# Side-chain swaps in a nanobody against a RelE/ParE family toxin

The target was a type II toxin-antitoxin system RelE/ParE family toxin from Pseudomonadota.

Target sequence: MTLEPVSGAAKRAFDKLPKDAKEDFAKALQDVMNGRTPSMDFNPLNDLGKGIKGVIELKINGSPAYRTVYVAKFNNKVYLLHAFTKTTNGVDKQAMSVVVKRYKEIPK

Starting nanobody, numbered sequentially: EVQLVESGGGVVQPGGSLRLSCVASRITDSSYFIAWYRQTPGNQRDWLATISKSGETYYADSVKGRFTVSRDNAKNTVYLQMNSLRPEDTALYYCRDMLYFYWGQGTLVTVSS

This is the structural model for those sequences.
């Protein structure tokens, strides 16, 4: 599988993460590209609306905490949808809104 | 900004070997987290192997045991050693920076019987 940011905006979101966080996420995404479960903490995102499936949130916990969101198995690709610093104690509704928007941008 | 240049492609008989090189031309804060891909006409690029900044290696099942990725940090170069080549390994081979998502231009490998 090939890893692609879904858009320039998704790439820029990932680029804003600290370099060591990006390296940790890239290692986990490497496992995903090899058809394996990611080698870090993750959470399936099942409540994003009708027709949205297979979305996974990778998690770096701590202070600060970081997130990277992807979906796999679209046209033999892993799509990077979003990345962000977690500033909330629960569902980050703004980040999830971005994820939903970018899911709809995946090439058919 | 990182520029990646592949070289070492060519024509080889089945069962033969080639070593590809990927040279990074700009190195400021680049991780050298480099992956190799290949592409046949009309198909998507397929991931083959990855080497991390610290030298950890990862392989697709289709090339495990035949291909070896390595790095020479003094030369800013990542290598792909390809052994026991088969006609189905004929493709355009790319290196890619996996932190900044840049592609090289590709180098052609032809395995002809």
């Amino acid at each position: 599988m090939t890893l692609e940011p879904v858009s320039g905006a998704a790439k820029r979101a990932f680029d804003k993460l600290p370099k060591d966080a990006k390296e940790d996420f890239a290692k986990a995404l490497q496992d995903v590209m090899n058809g394996r479960t990611p080698s870090m903490d993750f959470n399936p995102l099942n409540d994003l609306g009708k027709g949205i499936k297979g979305v996974i949130e990778l998690k770096i916990n701590g202070s600060p905490a970081y997130r990277t969101v992807y979906v796999a198995k679209f046209n033999n690709k892993v799509y990077l949808l979003h990345a962000f610093t977690k500033t909330t104690n629960g569902v980050d509704k703004q980040a999830m809104s971005v994820v939903v928007k970018r899911y709809k941008e995946i090439p058919k | 900004e990182v520029q990646l240049v592949e070289s070492g492609g060519g024509v080889v008989q089945p069962g033969g070997s080639l070593r590809l090189s990927c040279v990074a031309s700009r190195i400021t804060d680049s991780s050298y987290f480099i992956a190799w891909y290949r592409q046949t006409p009309g198909n998507q690029r397929d991931w083959l192997a990855t080497i991390s900044k610290s030298g950890e290696t990862y392989y697709a099942d289709s090339v495990k045991g035949r291909f070896t990725v390595s790095r020479d940090n003094a030369k800013n170069t990542v290598y792909l050693q390809m052994n026991s080549l088969r006609p189905e390994d004929t493709a355009l081979y790319y290196c890619r920076d996996m932190l900044y998502f840049y592609w090289g231009q590709g180098t052609l490998v032809t395995v002809s019987s």

Nothing here was measured; all structures and outcomes were computed predictions.

1. The thing to know about F33D is that it greatly weakened the predicted interaction. In the starting design, Phe33 of CDR1 rested against the target's helical Ala26 and Lys27. With aspartate the binder could not be placed reliably, perhaps because a short, charged group was a poor substitute for a partly buried ring.

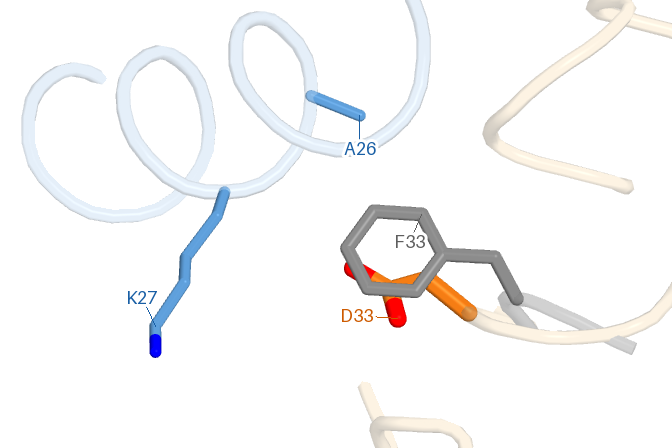
F33D beside target Ala26 and Lys27, with the old side chain gray, the new one orange and target residues blue. Throughout, dashed lines are the polar contacts of just the one model drawn; the text follows the consensus of the predictions, so the two can differ.

2. F101S likely made the nanobody a tighter binder than the running best. In CDR3, Phe101 had lain against target Leu3, Pro5, Phe14 and Leu80, whereas serine only grazed target Glu4. The binder shifted, losing some contacts but bringing its Tyr32 against target Lys19 and Glu23, with a hydrogen bond to the latter. Removing the ring may have allowed better seating. The swap was kept.

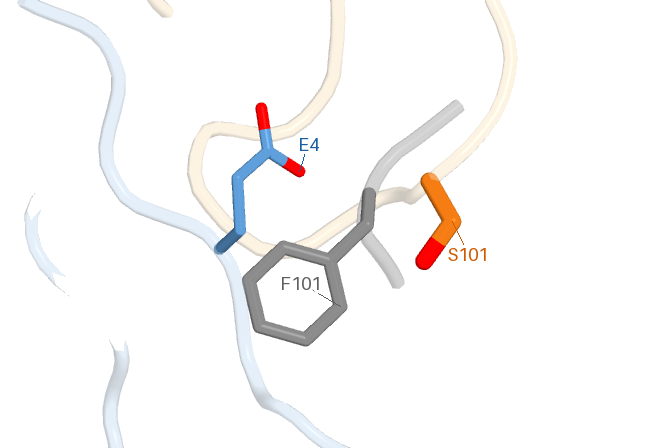
F101S near target Glu4, with the old binder laid onto the new pose.

3. Prediction placed S54R far below the running best. In CDR2, Ser54's hydrogen bond to target Glu23 became a salt bridge. Despite gains elsewhere, binder Tyr32 lost its own hydrogen bond to Glu23 and binder Phe33 left target Lys22, so arginine may have unsettled its neighbours.

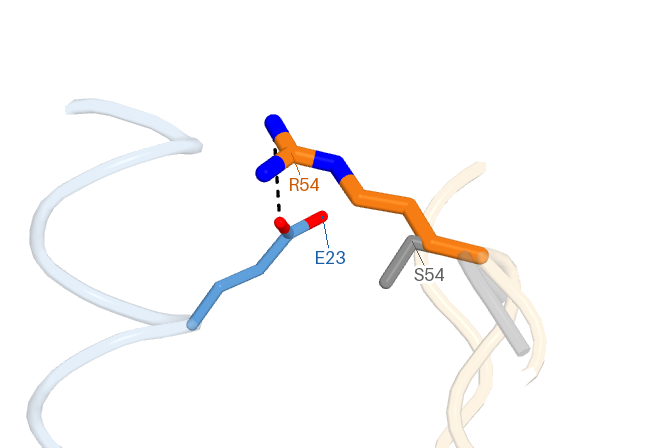
S54R beside target Glu23, with the old binder laid onto the new pose.

4. Together, Y32F, F33Y and S101L greatly weakened the modelled interaction. Lacking the hydroxyl, binder Phe32 touched target Glu23 without a hydrogen bond. In a shifted pose, binder Tyr33 moved to target Lys27, binder Leu101 reached target Pro5 and Lys11, and the framework lost hydrogen bonds to target Met1 and Asn76. No single swap could be blamed.

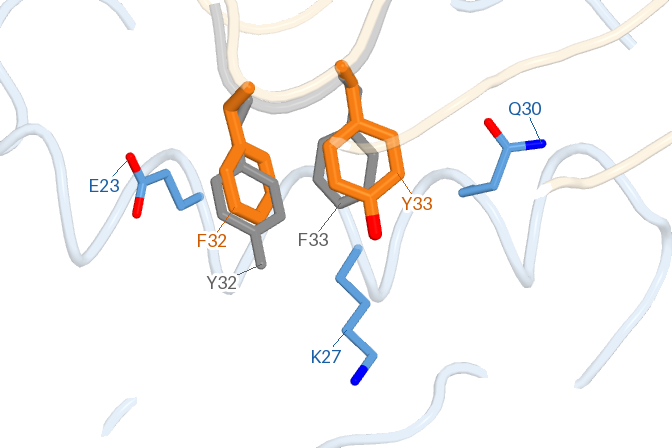
F33Y and Y32F with target Glu23, Lys27 and Gln30, the old binder laid onto the new pose.

5. F33G was predicted to make a much looser binder. Its Phe33 had covered Lys22, Glu23 and Ala26 on the target helix. Glycine left no dependable pose, presumably because nothing remained to fill that space.

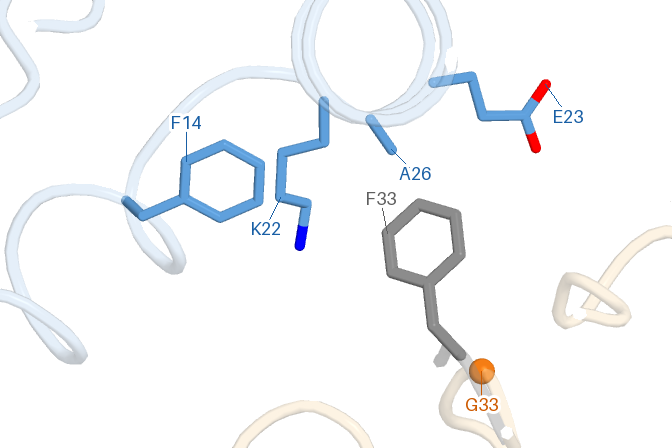
F33G laid onto the earlier pose, with target Phe14, Lys22, Glu23 and Ala26.

6. The design with K53R, S54R and M98K ranked far below the running best in predicted binding. Binder Lys53 had lacked a consistent partner, while Ser54 had bonded to target Glu23 and CDR3's Met98 had touched target Leu3 and Gln30. Putting charge beside that leucine may have been costly, but the new pose was too uncertain to tell.

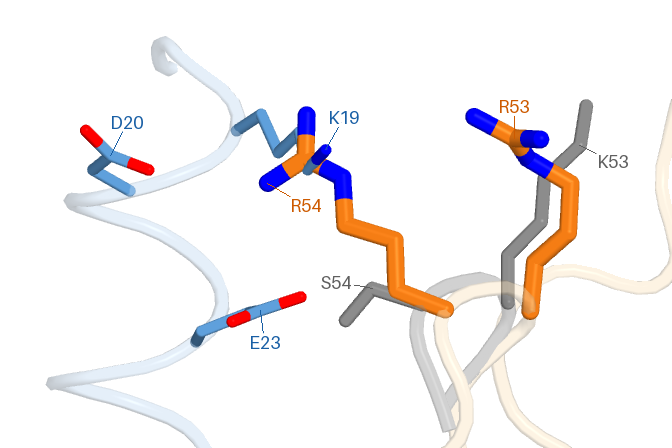
S54R and K53R laid onto the earlier pose, with target Lys19, Asp20 and Glu23.

7. The thing to know about S54R, E56N and S101V is that together they strengthened the predicted interaction. Binder Arg54 lay along target Lys19 and Glu23 and formed a salt bridge with Asp20. Binder Asn56 hydrogen-bonded to Glu23, which glutamate had only brushed, while Val101 and Leu99 gained contact with target Pro5 and Leu80, respectively. Since S54R alone had fared badly, context evidently mattered, possibly through the removal of a negative charge near Glu23. All three were carried forward.

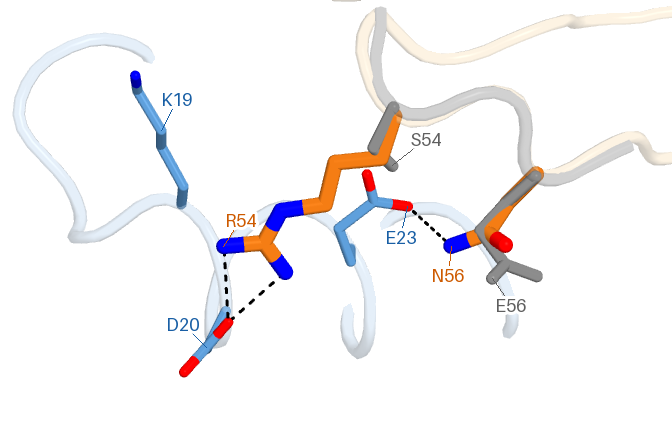
S54R and E56N with target Lys19, Asp20 and Glu23.

8. F33W, S52R and R96K likely made the binder far looser. Its Phe33 had sat on the target helix, its Ser52 had hydrogen-bonded to target Glu23, and its Arg96 had held the target's Leu3 backbone and Glu4 carboxylate. No trustworthy pose emerged. Crowding at the helix or lysine's more limited hydrogen bonding could have contributed.

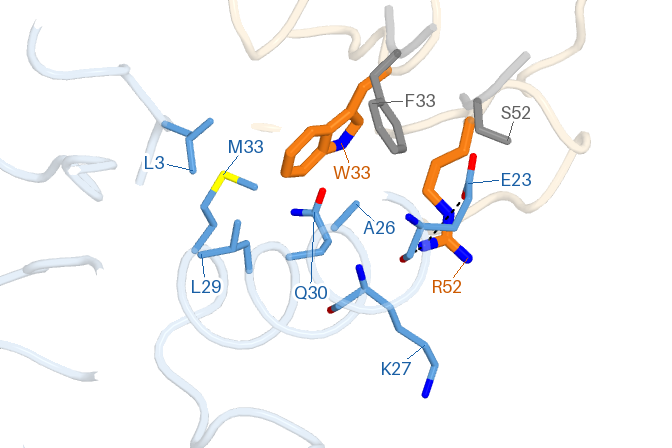
F33W and S52R amid target residues including Glu23, Ala26, Lys27 and Gln30.

9. Modelling placed T50S below the running best. In CDR2, serine kept threonine's hydrogen bond to target Gln30 but lost the packing against it, and binder Leu99 left target Leu80. The methyl group seemed to improve the fit.

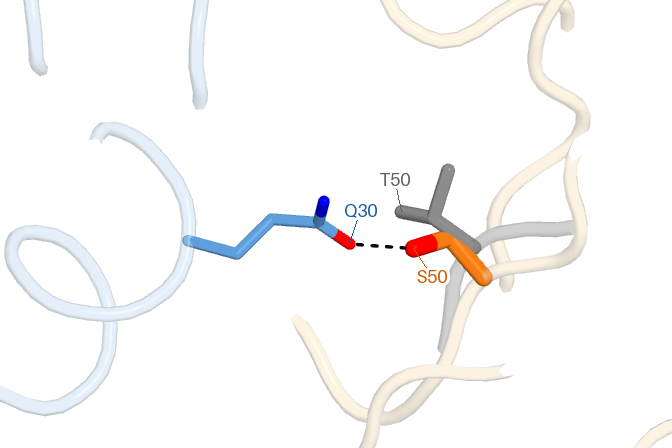
T50S beside target Gln30.

10. F33Y sharply weakened the computed interaction. Tyrosine still touched target Ala26 and added a hydrogen bond to the Glu23 backbone, but packing against Lys22 and Glu23 disappeared. The bond apparently repaid neither that loss nor the cost of stripping water from a hydroxyl.

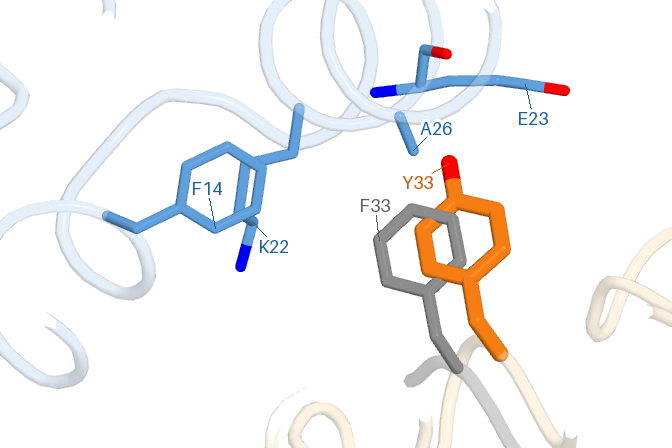
F33Y with target Phe14, Lys22, Glu23 and Ala26.

11. R54V, Y58S and L99Q were predicted to give a far looser binder. They removed the arginine paired with target Asp20, a CDR2 ring lying on target Lys27 and Gln30, and a CDR3 leucine nestled among target Leu3, Pro5, Lys11, Phe14 and Leu80. The binder found no convincing placement. Glutamine probably suited that greasy pocket poorly, though its effect was not isolated.

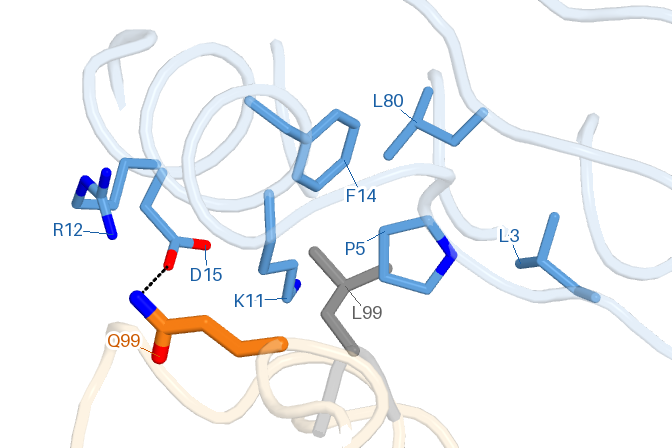
L99Q amid target residues including Leu3, Pro5, Lys11, Phe14 and Leu80.

12. Prediction put F33I far below the running best. Isoleucine retained contact with target Glu23 but not Lys22 or Ala26, and binder Tyr32 came away from Glu23. Hydrophobicity alone seemed insufficient without the flat ring's shape and reach.

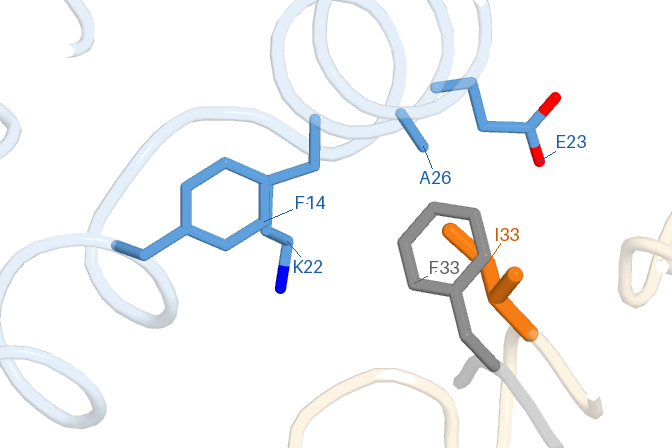
F33I with target Phe14, Lys22, Glu23 and Ala26.

13. The thing to know about R54D is that it weakened the predicted interaction. The salt bridge to target Asp20 gave way to one with target Lys19, but the new carboxylate also sat near target Glu23. Repulsion and lost packing plausibly outweighed the new pairing.

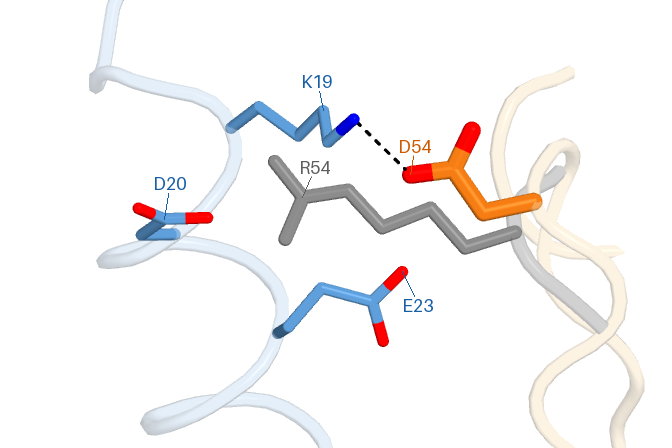
R54D with target Lys19, Asp20 and Glu23.

14. Y32V, R96V and L99R likely made the binder much looser. They removed Tyr32's hydrogen bond to target Glu23 and Arg96's hold on target Leu3 and Glu4, and introduced charge where Leu99 had filled the target's nonpolar pocket. Any of these could explain why no reliable complex was predicted.

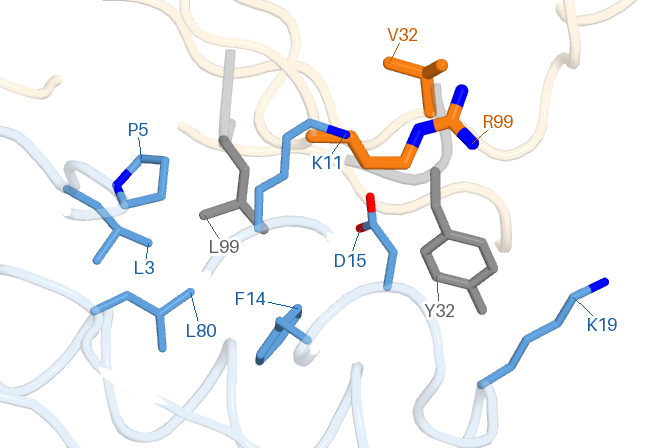
L99R and Y32V laid onto the earlier pose, with target residues including Leu3, Phe14, Lys19 and Leu80.

15. Modelling placed Y100S above the running best. This CDR3 position hardly met the target: tyrosine skimmed its Glu4 and Lys11, serine its Glu4 and Pro5. However, binder Tyr37 gained a hydrogen bond to the target's Leu3 backbone, and binder Met98 reached target Phe14. Shedding bulk may have let them settle closer. The swap was kept.

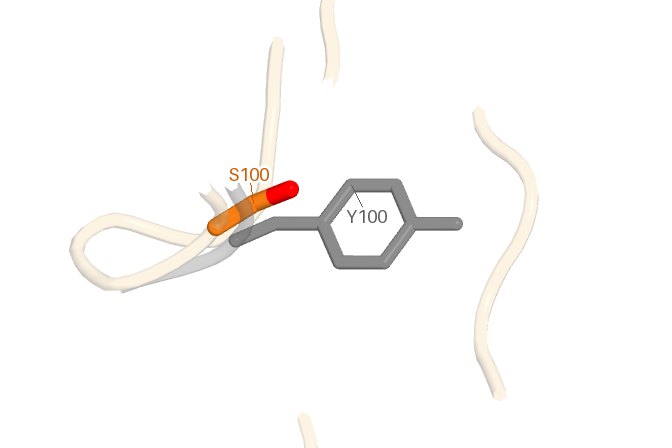
Y100S, with no target residue close enough to be drawn.

16. R54S weakened the predicted interaction. Serine recovered its hydrogen bond to target Glu23 but gave up arginine's packing and its salt bridge to target Asp20. The newly gained contacts of binder Tyr37 and Met98 also went. In this background, then, arginine appeared to earn its place.

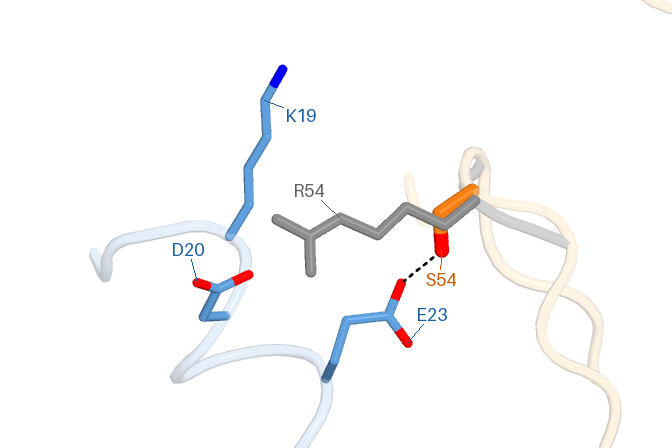
R54S with target Lys19, Asp20 and Glu23.

17. T50I, R54K and S100G likely made the binder neither tighter nor looser. Isoleucine lost the hydrogen bond to target Gln30, lysine preserved the salt bridge to target Asp20, and glycine stayed as peripheral as serine. A new salt bridge between binder Asp97 and target Lys11 may have helped offset the losses. The running best stood.

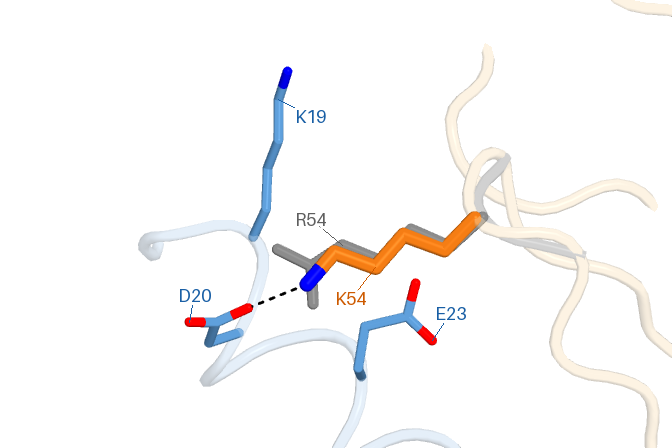
R54K with target Lys19, Asp20 and Glu23.

The best overall was design 15, which carried S54R, E56N, Y100S and F101V and was predicted to bind far better than the start.

Final sequence: EVQLVESGGGVVQPGGSLRLSCVASRITDSSYFIAWYRQTPGNQRDWLATISKRGNTYYADSVKGRFTVSRDNAKNTVYLQMNSLRPEDTALYYCRDMLSVYWGQGTLVTVSS

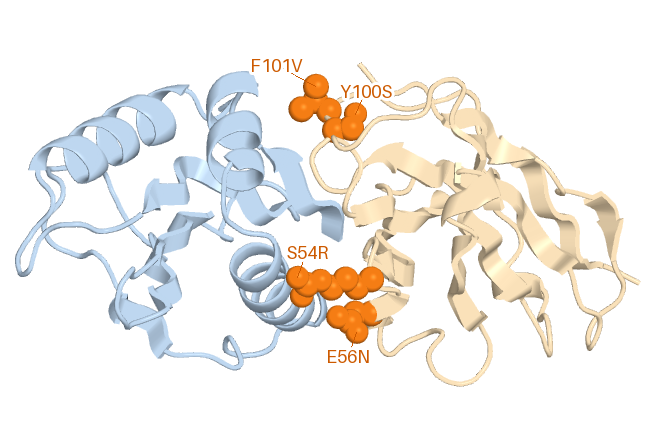
The final complex, with the target pale blue, the binder pale orange and side chains that differ from the start as orange spheres.

Against the target's Lys22, Glu23 and Ala26, the predictions favored phenylalanine at binder position 33; even tyrosine or isoleucine cost heavily. Around target Glu23 they favored neutral hydrogen-bond donors, supplied by binder Tyr32, Ser52 and Asn56. A long, positive side chain at binder position 54 suited target Asp20, although arginine was favored only alongside Asn56 and Val101. Facing target Gln30, threonine was preferred to serine at binder position 50.

Along the target's first strand, the favored design used framework contacts and Arg96 for polar bonds, with Met98 and Leu99 covering the nonpolar patch around target Leu3 and Phe14. Those CDR3 residues were only swapped in combinations, so their individual importance remained an inference. The predictions argued against replacing binder Phe33, placing an acid at 54 or keeping bulky rings at 100 and 101, and more tentatively against polar or charged side chains at 98 and 99.